A nanobody on the helical face of a RelE/ParE family toxin

The surface covered here is mostly helical: a greasy strip of isoleucine, leucine and alanine side chains, bordered by lysine, arginine, glutamine and histidine, with two apolar residues from neighbouring strands at one end. It belongs to a gammaproteobacterial type II toxin-antitoxin system toxin of the RelE/ParE family, and the binder is a nanobody (VHH) of 121 residues. Numbers simply count along each chain as shown, not by an antibody scheme.

Target sequence: MANYPLRFQSRAEKDLAGLPRKDQIHIIKGITALQNNLFGDIKKLKSTHPEYRLRVGDYRILFEIVDSIIIIHRVGHRREIYR
Starting binder sequence: QVQLVESGGGLVQAGGSLRLSCAASGYTSRIILMGWFRQAPGKEREGVAAMYTIVDLALYADSVKGRFTISRDKGKNTVYLQMDSLKPEDTATYYCAANRLTSRDDEYDQWGQGTQVTVSS

Predicted starting complex, target first:
Amino acid sequence: MANYPLRFQSRAEKDLAGLPRKDQIHIIKGITALQNNLFGDIKKLKSTHPEYRLRVGDYRILFEIVDSIIIIHRVGHRREIYR
Amino acid sequence: QVQLVESGGGLVQAGGSLRLSCAASGYTSRIILMGWFRQAPGKEREGVAAMYTIVDLALYADSVKGRFTISRDKGKNTVYLQMDSLKPEDTATYYCAANRLTSRDDEYDQWGQGTQVTVSS
């Protein structure tokens, strides 16, 4: 089974580090599932970069796919991530 | 299934260092978090350090911060625990454990057999 390679931008790592442990684990499980054939609650955002978001509970993970690599840009609460 | 094998335990004098290794084998693609627990005789098992497998974020017990460092080898599903400035109170059996994608979020459901660390005065 092909898994997508993954990279975190520095900002995304910092975003994750600032979250409670239980939320980190939950989000990381969602991102791990995303690596398996893009499994997850994904939406393509109109006219934005990065153009994809993954929903994990109240959190949103903003990412792009470049040369079959998932690049995680941001992790944040739904109320804050788009501003 | 996942198998965890610890190595690197031993006898060391206070102030010394040891490096523990934990190798995961089997169906490892679903491991989310790998970590170390320890249990001294007559005490409850306690968490020591842990690390996520897809991002370099590490977690430490207060009693080991600044003395112990967890690290990982990305390509080999191996975590290491560098233990410096060892104290007699660090004497324990050290267990490797894994939280998997299918586990409850705070539950480690895979465990190694343990490796003994003894720190003499």

On the target, L6 and F8 are the strand residues, while L16, A17, I25, I28 and I31 form the helical strip, with E13, R21, K22, Q24, H26, K29 and T32 around it. In the starting binder, CDR2 lay along the strip through Y52, I54, V55, L57 and L59. I32 of CDR1 packed on I28, K29 and T32, and CDR3 gathered near K29 through L101, S103 and D105. Every structure here was modelled, and wherever binding is said to strengthen or weaken, that is a computed prediction and not a measurement. Each round altered the best design so far, called the reference.

The first round made the substitution Y52→F in CDR2. It was predicted to be harmless, with no real change, and the reference stayed as it was. Y52 had hydrogen-bonded to the target's Q24 and packed on Q24, I25 and I28. F52 lost the hydrogen bond but kept all the packing, which suggests that the ring mattered more than the hydroxyl. I54 also lost its contact with I31.

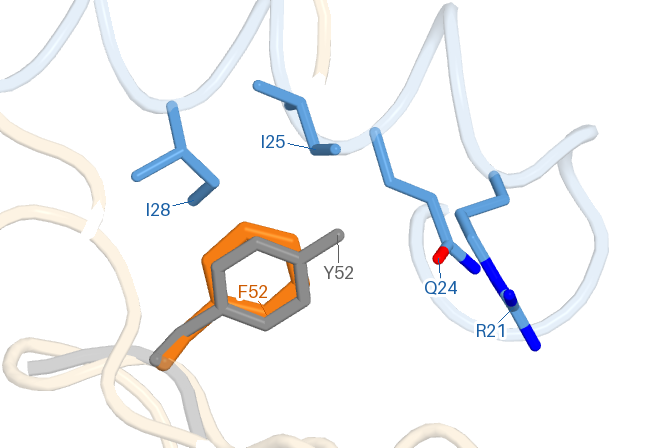
Close-up of Y52→F, with the old side chain gray, the new one orange and target residues R21, Q24, I25 and I28 blue. Here and below, any dashes link polar atoms that lie close in one sampled model; only those that persist from model to model count as bonds in the text.

The next round combined I32→N, I54→Y and L101→E, one substitution in each CDR. Together they were predicted to be very harmful, and the reference was kept. I32 had packed on I28, K29 and T32, I54 on L6, F8, I28 and I31, and L101 on K29. None of the three replacements could be placed with confidence. All are more polar than what they replaced, a likely handicap on a greasy surface, but this round could not divide the blame.

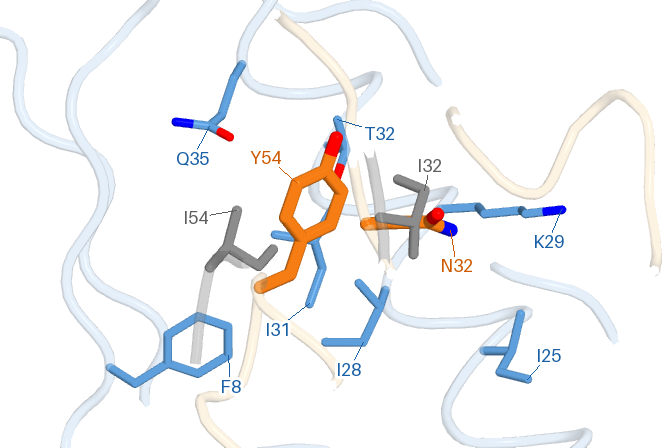
Close-up of I54→Y and I32→N, the variant laid onto the earlier design's pose, with target residues F8, I25, I28, K29, I31, T32 and Q35.

I54→Y was then made alone. By itself it was expected to reduce affinity greatly, so the reference did not move. The tyrosine gave up the contacts with L6, F8, I28 and I31 and packed on T32 instead. I32 lost its contact with I28, while D106 gained one with K22. The larger, partly polar side chain probably did not suit the apolar site that isoleucine had filled. This substitution was therefore enough on its own for a large predicted loss, whatever its former partners contributed.

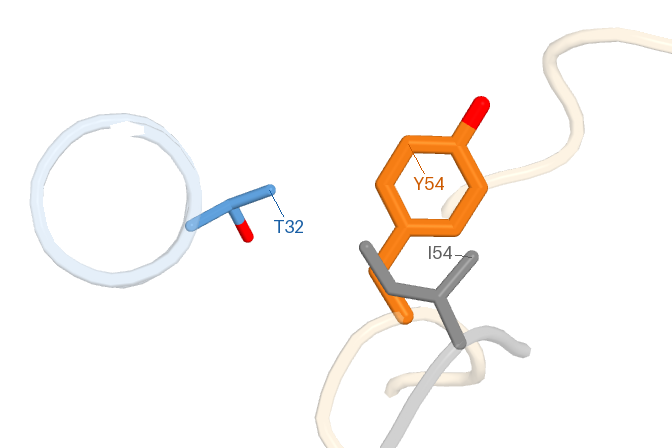
Close-up of I54→Y, the old binder laid onto the new pose, with target residue T32.

D105→W changed an acidic CDR3 residue to a large aromatic one. Computed binding went down sharply, and the reference remained in place. D105 had packed on I25 and formed a salt bridge with K29; W105 had no reliable position in the model. Tryptophan carries no charge to pair with the lysine, which is the likeliest reason for the loss.

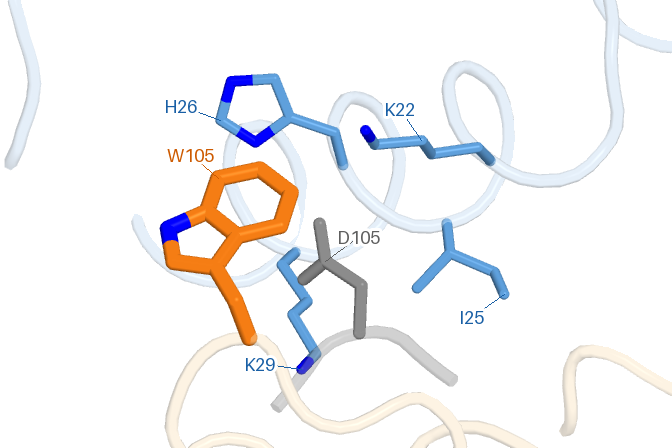
Close-up of D105→W, with target residues K22, I25, H26 and K29.

Position 52 was revisited with Y52→L. This was predicted to be very harmful, in contrast to phenylalanine at the same place, and it was not carried forward. The hydrogen bond to Q24 and the packing on Q24, I25 and I28 gave way to a side chain without a settled pose. Since phenylalanine had also lacked the hydroxyl, the missing aromatic ring is the more plausible cause.

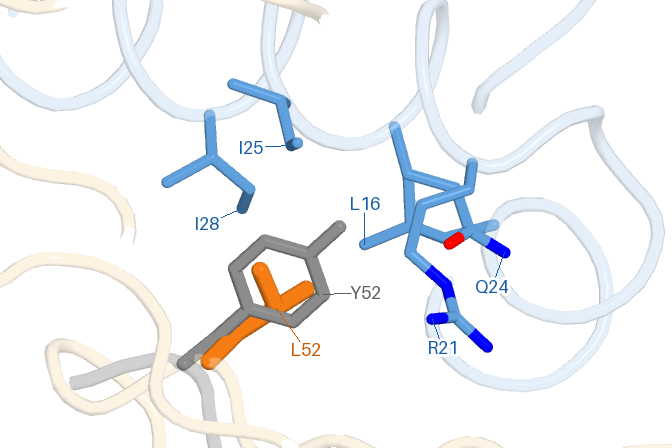
Close-up of Y52→L, with target residues L16, R21, Q24, I25 and I28.

D105→I placed an apolar, branched side chain where the aspartate had been. Affinity was again expected to fall by a large margin, leaving the reference unchanged. The contact with I25 and the salt bridge with K29 were replaced by no dependable arrangement. Isoleucine is much smaller than tryptophan but equally uncharged, so the shared result fits a need for the acid better than a simple problem of size.

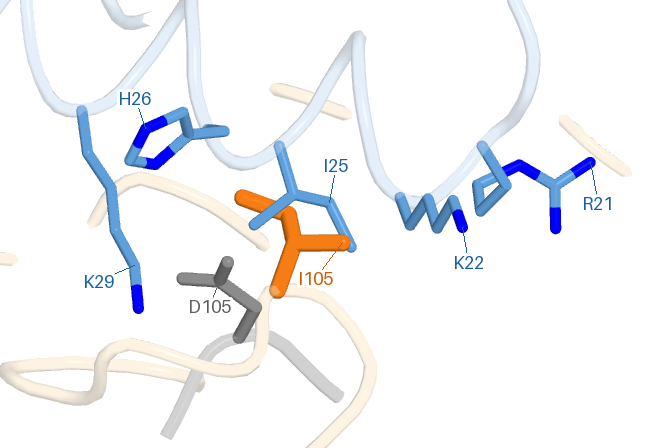
Close-up of D105→I, the variant laid onto the earlier design's pose, with target residues R21, K22, I25, H26 and K29.

L57→I exchanged one apolar CDR2 residue for its isomer. It was predicted to be helpful, and the variant became the new reference. Both side chains packed on L16 and A17, so the contacts do not explain the gain. The two differ only in where they branch, and a slightly better fit against the helix is a possible reason.

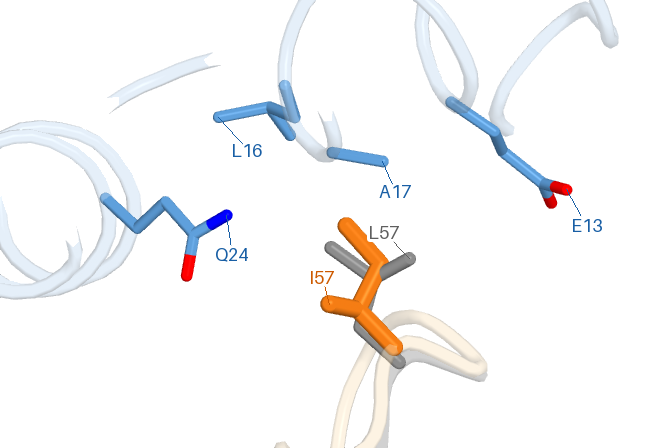
Close-up of L57→I, with target residues E13, L16, A17 and Q24.

I32→D put an acid into CDR1. The substitution was predicted to be harmful, and the reference, now carrying I57, was retained. I32 had packed on I28, K29 and T32, whereas D32 only grazed T32. S103 lost its backbone hydrogen bond to K29, and D105 lost its packing on I25 and H26. A charged side chain is poorly suited to replace apolar packing on I28, and the nearby lysine evidently did not make up for it in the model.

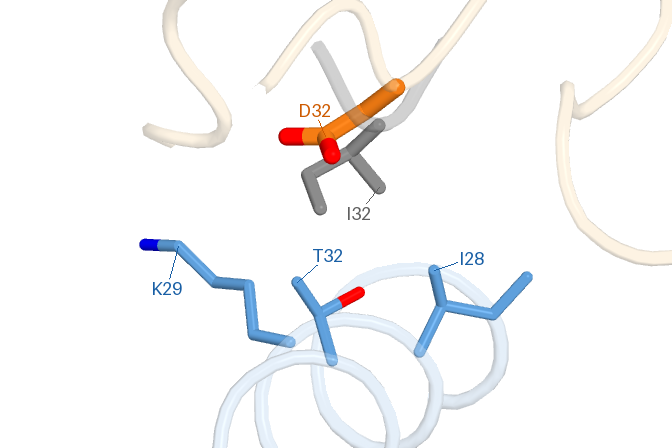
Close-up of I32→D, with target residues I28, K29 and T32.

Y52→H, I57→V and D105→N were tried together. The combination was expected to reduce affinity, and it was set aside. H52 kept the hydrogen bond to Q24 and the packing on Q24, I25 and I28, and V57 still packed on L16 and A17, adding E13. N105, however, made only slight contact with I25 and K29, where D105 had packed on I25 and H26 and paired with K29. I32 also lost T32, and I54 lost I31. The vanished charge is a reasonable suspect, though the three effects were not separated.

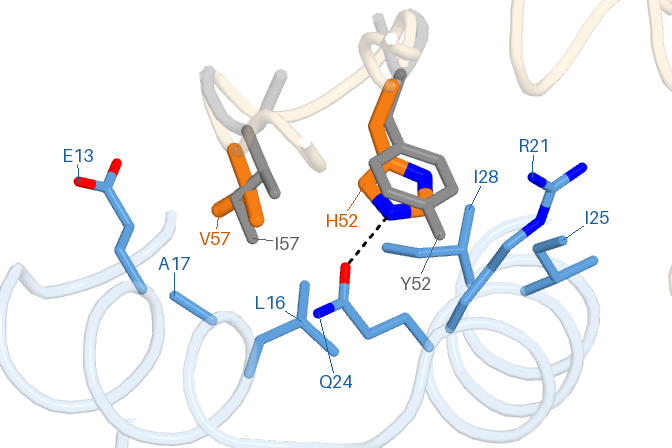
Close-up of Y52→H and I57→V, with target residues E13, L16, A17, R21, Q24, I25 and I28.

L33→T, R100→W and D106→I joined a CDR1 change to two in CDR3. Computed binding dropped steeply, and the reference was kept. L33 had packed on I25, R100 had made a backbone hydrogen bond to K29, and D106 had been only loosely in touch with I25. All three new side chains lacked a trustworthy position. Threonine offers less apolar surface to I25 than leucine, which may have contributed, but the round does not show which substitution was at fault.

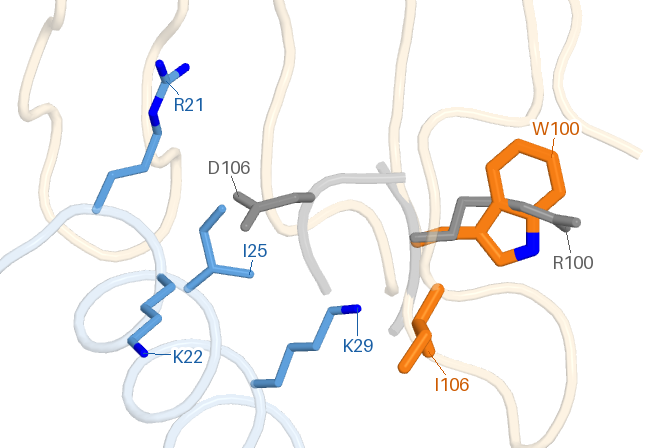
Close-up of D106→I and R100→W, the variant laid onto the earlier design's pose, with target residues R21, K22, I25 and K29.

N99→F replaced a polar residue at the start of CDR3 with an aromatic one. It was predicted to be neutral, so the reference stood. N99 had hydrogen-bonded to K29; F99 packed on I25 and K29. Meanwhile R100 lost its backbone hydrogen bond to K29, and D105 lost its packing on I25 and H26. The new apolar contact may have offset those losses.

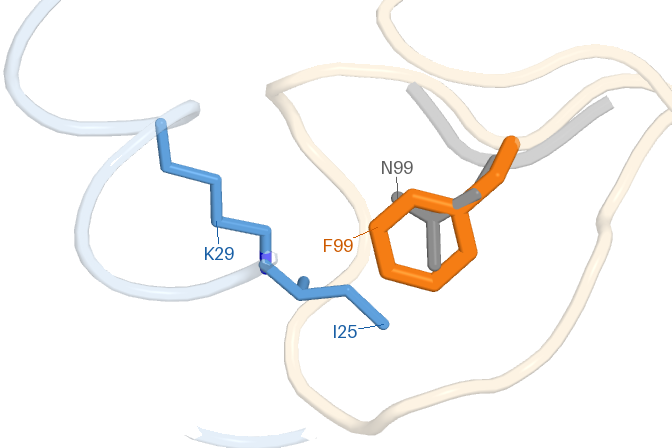
Close-up of N99→F, with target residues I25 and K29.

N99→I tested a smaller apolar side chain at the same position. This one was expected to enhance affinity, and it was carried forward as the new reference. I99 touched I25 and K29 only lightly, and the losses at R100 and D105 were the same as with phenylalanine. The listed contacts therefore do not account for the gain; isoleucine's smaller size may simply have been easier to accommodate.

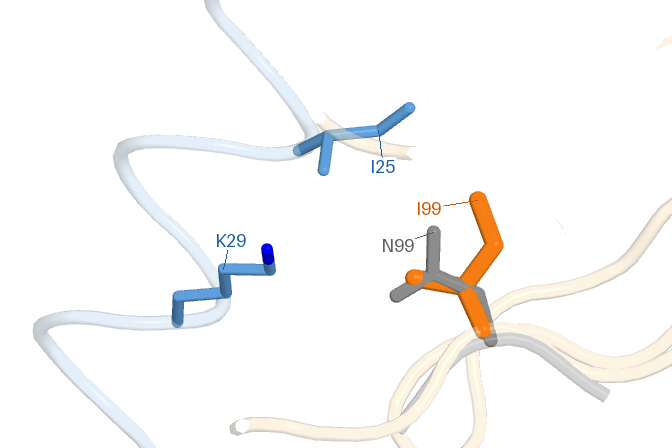
Close-up of N99→I, with target residues I25 and K29.

R104→Y altered a CDR3 residue that had no steady contact with the target. Computed binding stayed about level, and the reference was unchanged. Y104 brushed against K29, while D105 gained a hydrogen bond to H26 and D106 a salt bridge with R21. Why these additions brought no predicted benefit is not clear from the contacts.

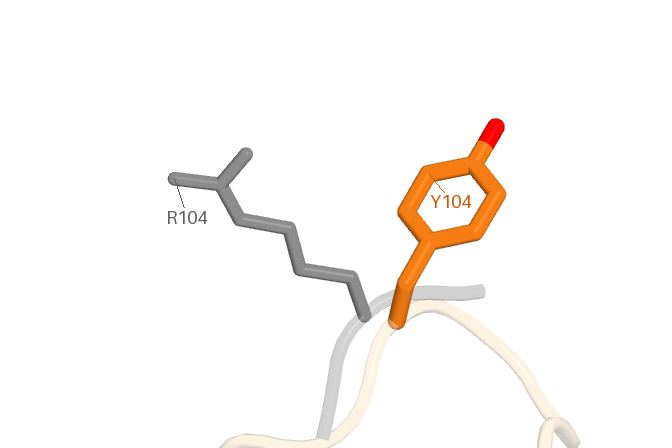
Close-up of R104→Y, with no target residue near enough to be drawn.

T53→S, R104→Y and D106→T were introduced at once. Together they were predicted to be helpful, and all three entered the reference. Neither T53 nor S53 held a steady target contact, and Y104 again met K29 only lightly. T106 packed on K22 and I25, which D106 had barely reached, and D105 gained a hydrogen bond to H26. Since R104→Y alone had been neutral, the gain probably needed T53→S, D106→T or the combination; the firmer packing at position 106 is one possible source.

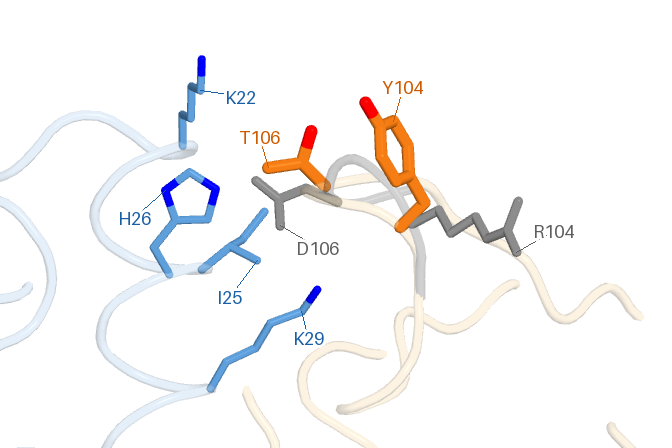
Close-up of D106→T and R104→Y, with target residues K22, I25, H26 and K29.

I32→N, Y52→W and L101→Y came as another triple substitution. It was predicted to be very harmful, and the reference held. The packing of I32 on I28, K29 and T32, the contacts of Y52 with Q24, I25 and I28, and that of L101 with K29 all gave way to uncertain placements. Asparagine is a poor apolar substitute for isoleucine, and tryptophan is bulkier than tyrosine, but neither can be singled out.

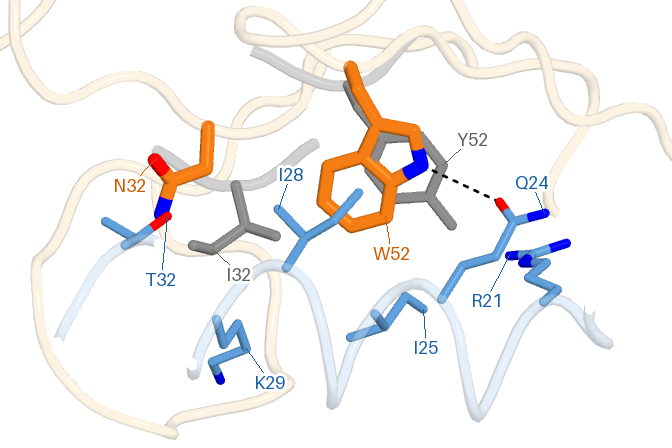
Close-up of Y52→W and I32→N, with target residues R21, Q24, I25, I28, K29 and T32.

V55→M lengthened an apolar side chain in CDR2. It was predicted to be harmful, and the reference was not replaced. V55 had packed on F8 and E13; M55 kept both and added L16 and I28. More contacts thus accompanied weaker computed binding, which the contacts cannot explain. The cost of holding a longer, more flexible side chain in place is one possibility.

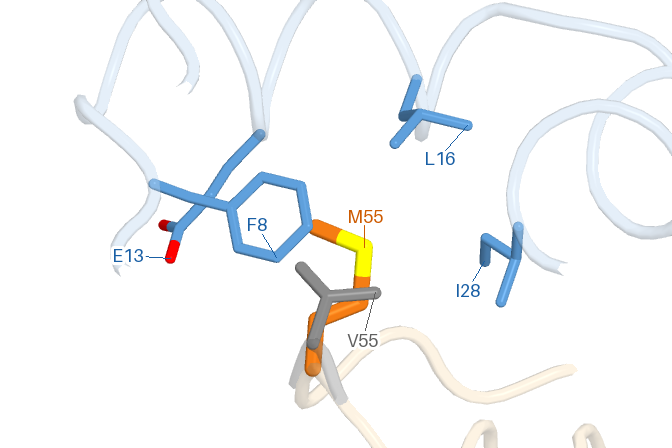
Close-up of V55→M, with target residues F8, E13, L16 and I28.

The best design overall was therefore the one that combined T53→S, L57→I, N99→I, R104→Y and D106→T. Its computed binding was far stronger than that of the starting binder.

Final binder sequence: QVQLVESGGGLVQAGGSLRLSCAASGYTSRIILMGWFRQAPGKEREGVAAMYSIVDIALYADSVKGRFTISRDKGKNTVYLQMDSLKPEDTATYYCAAIRLTSYDTEYDQWGQGTQVTVSS

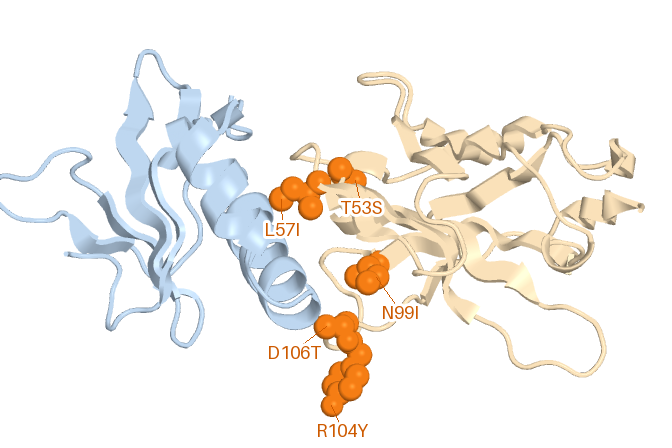
The whole final complex, with the target pale blue, the binder pale orange and the side chains that differ from the start shown as orange spheres.

What the predictions favor on this target is an apolar CDR2 laid along the helical strip, with a charged anchor beside it. Position 54 carries much of the interface and favors isoleucine, facing L6, F8, I28 and I31; tyrosine there was very costly. Position 55 favors compact valine over methionine, and position 57 isoleucine over leucine, while valine at 57 was seen only in a mixed round. Position 52 wants an aromatic ring over Q24, I25 and I28: phenylalanine served as well as tyrosine and leucine did not, while histidine and tryptophan were never tested alone. At position 32, isoleucine is favored over aspartate, and asparagine appeared only in losing combinations.

In CDR3, position 105 favors aspartate near H26 and K29. Uncharged isoleucine and tryptophan were both very harmful there in the model, and asparagine remains unresolved. Position 99 accepts apolar side chains, isoleucine better than phenylalanine. Threonine at 106 belongs to a favorable set, but its own share is unknown. L33 and L101 pack on I25 and K29 and were changed only in harmful combinations, so keeping them is the cautious choice. The things to avoid are polar or oversized side chains against the apolar strip, the loss of the acid at 105, and the assumption that more contacts must mean stronger predicted binding.